The target is RelE, a bacterial toxin from a toxin-antitoxin addiction module. The site spans strands with hydrophobic side chains, a neighboring loop and helical segments, with several arginines spread across it. The binder is a nanobody, and residues are numbered sequentially along each chain, not by an antibody scheme.

Target sequence: MNHKADPPRRYRIHPSNRYERDIGKLKKSGANLQKLEWVIDALVAGKVLPDRYKDHELRGILKGIRECHIAPDWLLMYRKDNQKLILLLVRTGSHRDVLGIE

Starting nanobody: QLQLQESGPGLVKPSETLSLTCTVSGGSVSDDDYIWGWIRQPPGKGLEWIGHILGGESTYYNPSLENRVTISVDTSKNQFSLKLSSVTAADTAVYYCARVRLPFGRREYLDVRGQGTLVTVSS

At the start, the binder's CDR1 meets target S16, N17, R18 and R21, its CDR2 gathers around target R79, and its CDR3 reaches target M77, V90 and V98. Binder framework residue W49 lies against the target loop at G60, I61 and K63. Nothing here is measured: structures and effects on binding are all computed. Each variant is made from the best design so far, called the parent, and compared with it.

Say we engineer Y to R at position 109, a CDR3 residue with no steady hold on the target. Gain, loss, or no real change in binding? No real change is predicted, and the parent stays. The arginine also finds no lasting partner. Contacts appear elsewhere, including a salt bridge from binder D32 to target R21, but bring no net benefit.

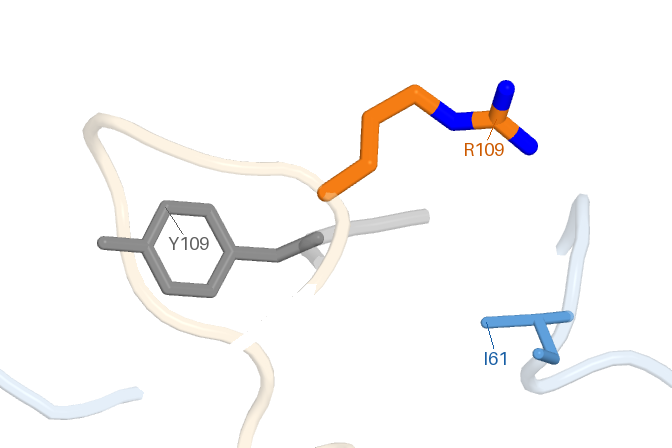
Y to R at position 109 near target I61, with the old side chain gray, the new one orange and target residues blue. The close-ups each come from a single predicted structure, whose polar contacts are dashed; the text goes by what most predictions agree on, which may be fewer bonds.

How is binding affected by L to R at position 54 with L to Y at position 110? Binder L54 rests on target R79 and L88, while binder L110 has no steady contact. The predicted effect is strongly negative, and the pair is dropped. The variant has no reliable pose. A positive charge beside target R79 may be repelled, though the two mutations are not separated.

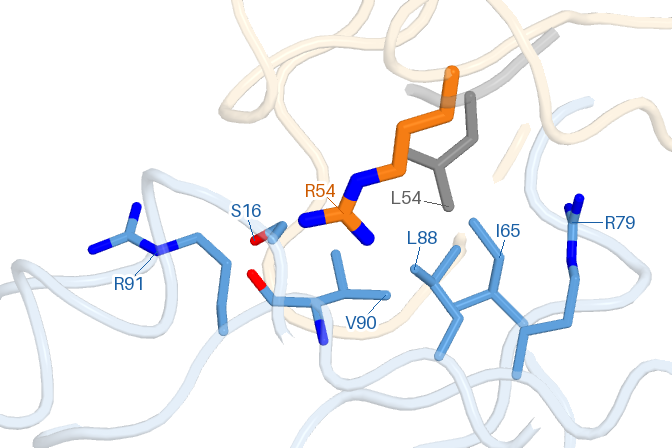
L to R at position 54, laid onto the parent's pose near target I65, R79, L88 and V90.

Would a variant with I to M at position 35 and R to W at position 106 bind less well than the parent? Binder I35 grazes target L62 and I65, and binder R106 grazes target L99 and I101. Yes, far less well in the prediction, so the parent stands. No trustworthy pose emerges, and such light original contacts do not explain the loss.

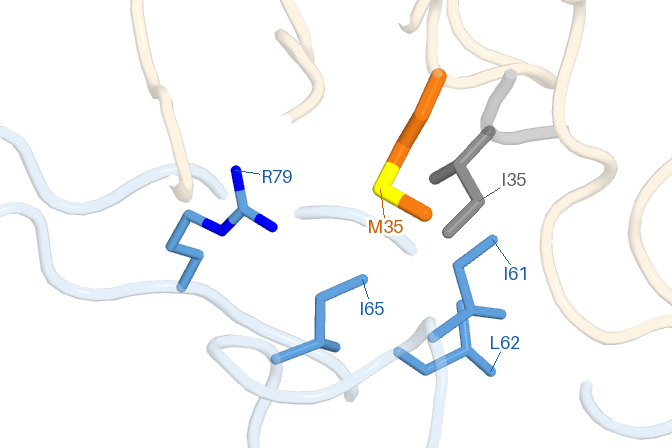
I to M at position 35, with target I61, L62, I65 and R79.

Does L to I at position 54 with S to T at position 58 damage the interface? Both binder residues touch target L88 and R79, with S58 hydrogen bonding to the arginine. Yes, predicted binding suffers, and neither is kept. The complex cannot be placed with confidence. Both new side chains branch next to the backbone, which may crowd this part of CDR2.

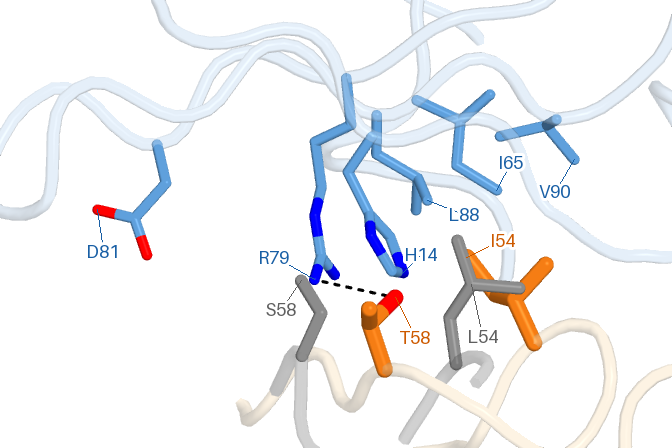
L to I at position 54 and S to T at position 58, with target R79, D81 and L88.

Should we expect L to I at position 102 and P to I at position 103 to boost binding? In CDR3, L102 sits on target V90 and P103 on target L62. No, expect no change, and the parent remains. Binder I102 reaches target M77 as well as V90, while binder I103 only skims target M77 and V98. Gains and losses in packing may cancel.

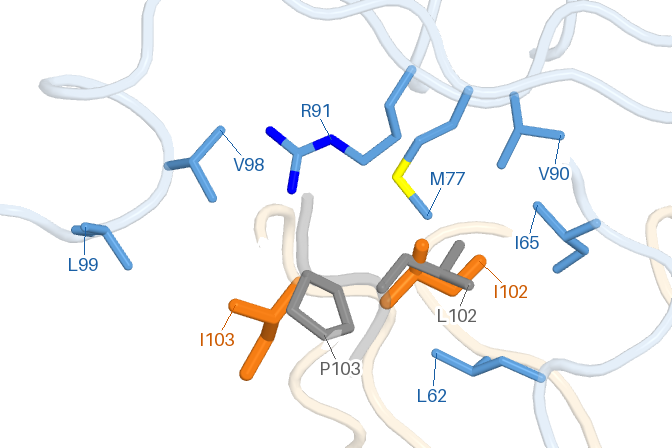
L to I at position 102 and P to I at position 103, with target L62, M77, V90 and V98.

Say we introduce D to I at position 33, where the CDR1 aspartate forms salt bridges with target R18 and R21. Gain, loss, or no real change? A predicted loss, so the aspartate stays. The variant's pose is uncertain, but isoleucine cannot pair with either arginine, which suggests that the negative charge matters.

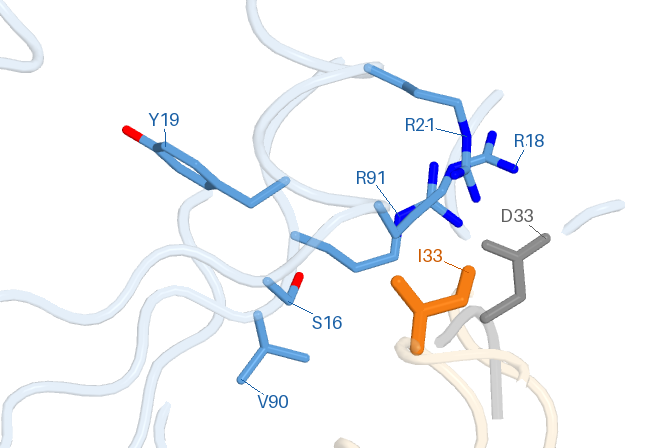
D to I at position 33, laid onto the parent's pose near target S16, R18 and R21.

How is binding affected by F to L at position 104 with L to I at position 110? Binder F104 lies against target M77, R91 and V98, while binder L110 has no regular partner. Positively, by prediction, and this variant becomes the parent. Binder L104 nestles among target L75, M77, R91, T92 and G93 and makes a backbone-to-backbone hydrogen bond with target V98. Binder I110 just brushes target I61. The smaller leucine may seat better than the ring, although the credit belongs to the pair.

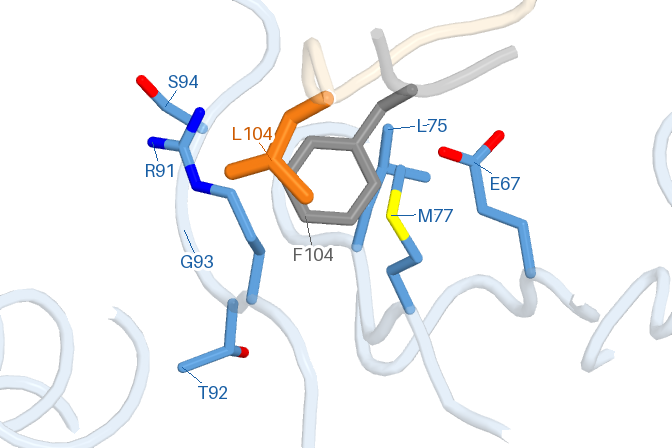
F to L at position 104, with target L75, M77, R91, T92 and G93.

Would L to W at position 54 with Y to Q at position 60 bind less well than this parent? Binder L54 now contacts target I65 and R79, and binder Y60 covers target K63 and G64. Yes, modelled binding is far weaker, and both are discarded. There is no dependable pose to inspect. Tryptophan may be too bulky, and glutamine gives up the ring that lies along the target loop.

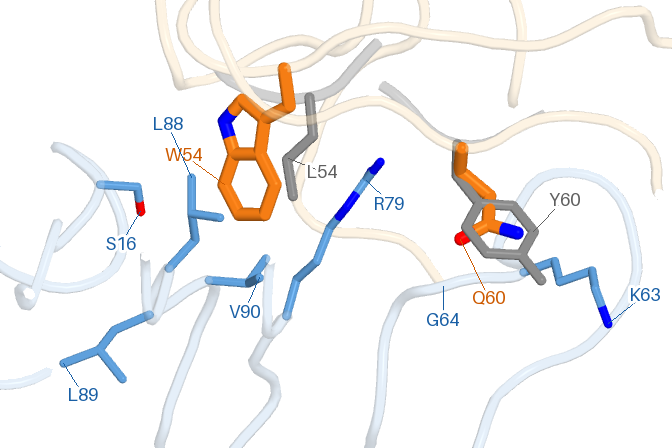
L to W at position 54 and Y to Q at position 60, with target K63, G64, R79 and L88.

Does G to S at position 37 with Y to F at position 60 harm the interface? Binder G37 is marginally in contact with target I61, and binder Y60 rests on target K63 and G64. Yes, predicted binding suffers greatly, and the parent is retained. No pose is convincing. The missing tyrosine hydroxyl could matter, or serine could crowd a space suited to glycine.

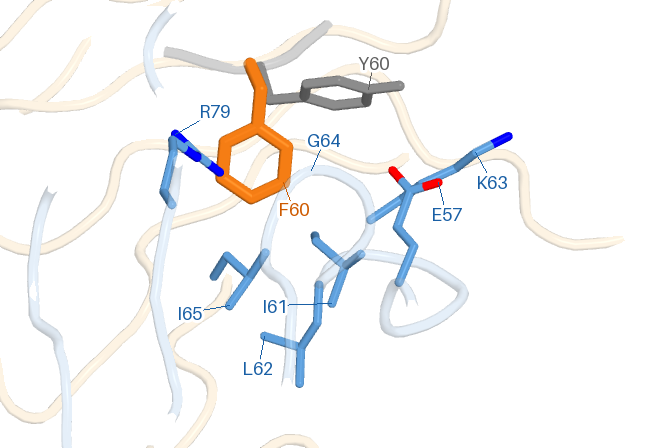
Y to F at position 60, laid onto the parent's pose near target K63, G64 and R79.

Should we expect a boost from Y to W at position 60 alone, changing the binder ring that meets target K63 and G64? No, expect a steep decline, so tyrosine stays. The variant lacks a reliable pose. Being aromatic is evidently not enough, and the larger ring may fit poorly against the loop.

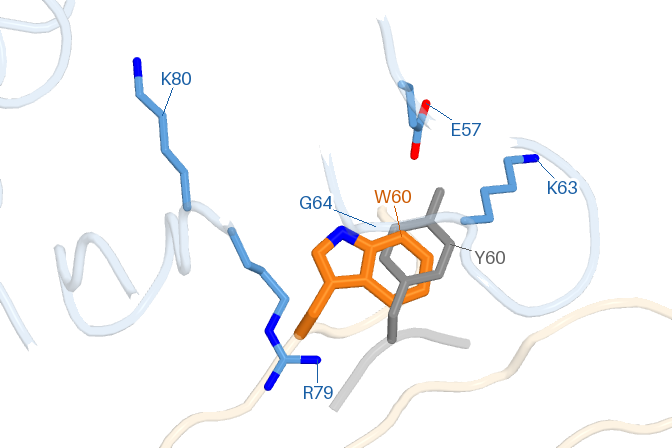
Y to W at position 60, with target E57, K63, G64 and R79.

Say we put Y to N at position 60 into the binder, at the same contact with target K63 and G64. Gain, loss, or no real change? A computed loss, and the parent is unchanged. Asparagine still touches both residues, but its small polar side chain probably covers them less well than tyrosine does.

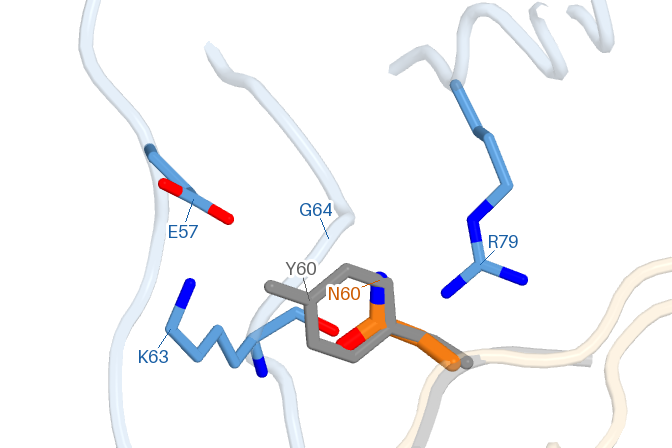
Y to N at position 60, with target E57, K63, G64 and R79.

How is binding affected by S to D at position 58, where the binder's serine hydrogen bonds to target R79 and D81? Negatively, in the prediction, and serine is kept. The aspartate forms a salt bridge with target R79 and touches target L88, but the serine's hydrogen bonds disappear, as do other contacts, including that of binder L54 with target R79. Nearby target D81 may make a negative charge unwelcome despite the salt bridge.

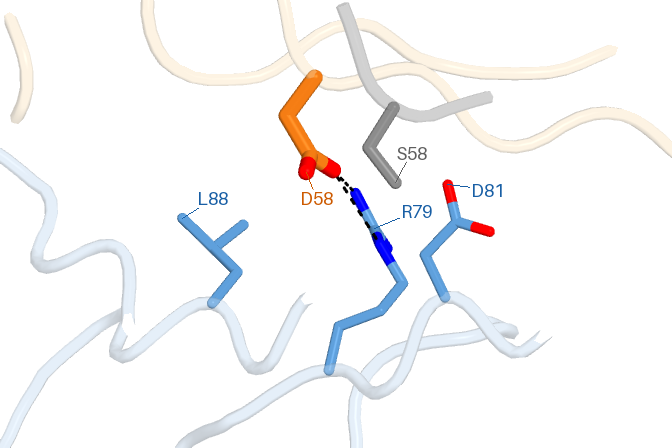
S to D at position 58, with target R79, D81 and L88.

Would D to L at position 32 with G to N at position 105 bind less well than the parent? Binder D32 hydrogen bonds to the backbone of target N17, and the backbone of binder G105 to target E67. Yes, far less well by prediction, and neither is adopted. Binder L32 meets target H14, while binder N105 only grazes target L99 and I101. Both hydrogen bonds vanish and binder L104 loses target R91, so either mutation could be responsible.

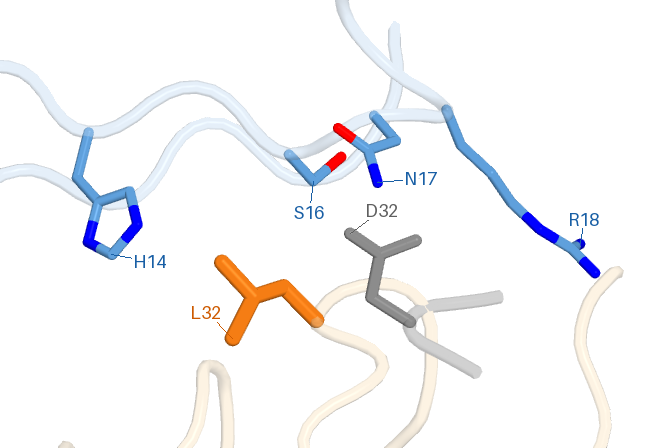
D to L at position 32, with target H14, S16, N17 and R18.

Does G to F at position 55 with E to G at position 57 damage the interface? Binder G55 has no steady contact, while binder E57 hydrogen bonds to target H14 and, through its backbone, K84. No, binding is predicted to benefit, and this is the new parent. Binder F55 spreads over target H14, P15, S16, L88 and V90, and binder G57 scarcely reaches target K84. Covering this patch plausibly outweighs the lost hydrogen bonds, though the glycine may also help CDR2 adjust.

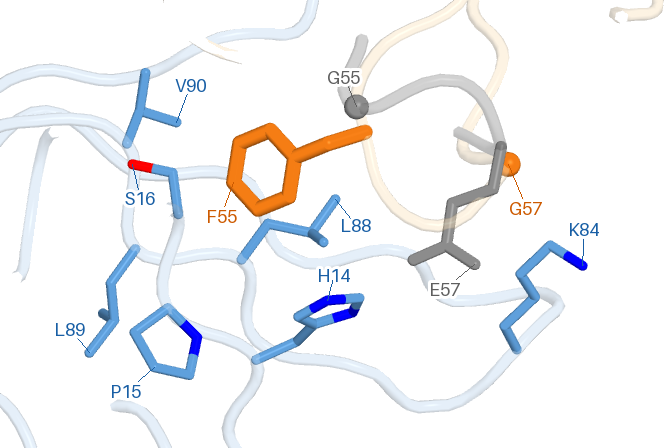
G to F at position 55 and E to G at position 57, with target H14, P15, S16, K84, L88 and V90.

Should we expect Y to R at position 109 to boost binding in this parent, where the tyrosine still has no steady contact? No, expect no change, and it is not carried forward. The arginine again finds no partner, which probably explains the indifference, although binder V100 loses its contact with target L62.

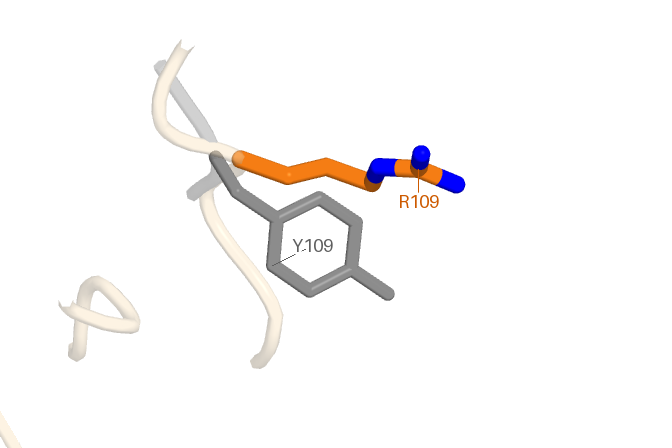
Y to R at position 109, with no target residue close enough to draw.

Say we engineer P to T at position 103, where the binder's proline now only skims target M77 and R91. Gain, loss, or no real change? A predicted gain, and the variant becomes the parent. Binder T103 lightly touches target E67, M77, R91 and V98, while binder R101 comes near the like-charged target R18. These contacts do not explain the gain. Releasing proline's backbone constraint may help, but the earlier isoleucine here, in a different background, brings no benefit.

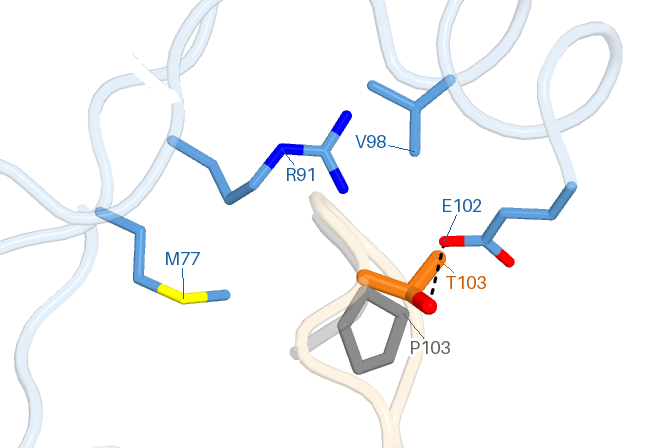
P to T at position 103, with target M77, R91 and V98.

How is binding affected by T to R at position 59 with G to F at position 105? Binder T59 brushes target R79, and the backbone of binder G105 hydrogen bonds to target E67. Very negatively, as modelled, so the parent stands. Binder R59 remains peripheral. Binder F105 reaches target L75, S94 and H95 but loses the hydrogen bond, and binder H52 loses target I65. Both variants replacing G105 lose that bond, suggesting that the loop needs glycine, though each carries another mutation.

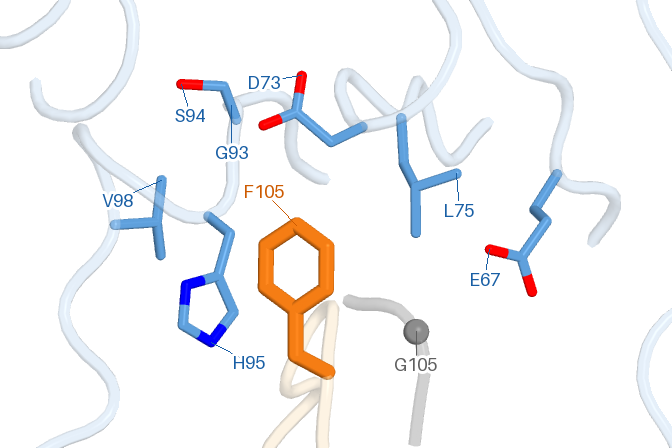
G to F at position 105, with target E67, L75, S94 and H95.

The best design carries G to F at position 55, E to G at 57, P to T at 103, F to L at 104 and L to I at 110. It is predicted to bind far better than the start, with a confidently modelled interface.

Final sequence: QLQLQESGPGLVKPSETLSLTCTVSGGSVSDDDYIWGWIRQPPGKGLEWIGHILFGGSTYYNPSLENRVTISVDTSKNQFSLKLSSVTAADTAVYYCARVRLTLGRREYIDVRGQGTLVTVSS

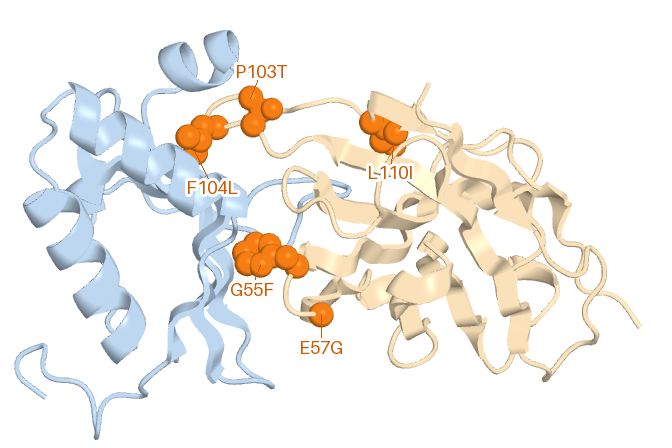
The final complex, with the target pale blue, the binder pale orange and side chains that differ from the start as orange spheres.

The predictions favor well-fitted hydrophobic side chains on two patches: phenylalanine at binder position 55 against target P15, L88 and V90, and leucine at binder position 104 against target L75, M77 and V98. Each arrives with a companion mutation. Around them, the favored binder keeps D33 for target R18 and R21, D32 for the backbone of target N17, and a small hydrogen-bonding S58 for target R79 and D81. Binder Y60, which outperforms its tested replacements, holds the target loop alongside the unvaried W49 and H52. In CDR3, threonine is preferred to proline at 103.

The predictions argue against removing the charge at binder position 33, adding a negative one at 58, or resizing the tyrosine at 60. On the weaker evidence of paired mutations, binder L54 and G105 are also best left alone. A new salt bridge or a larger ring offers little here when it displaces contacts that already fit.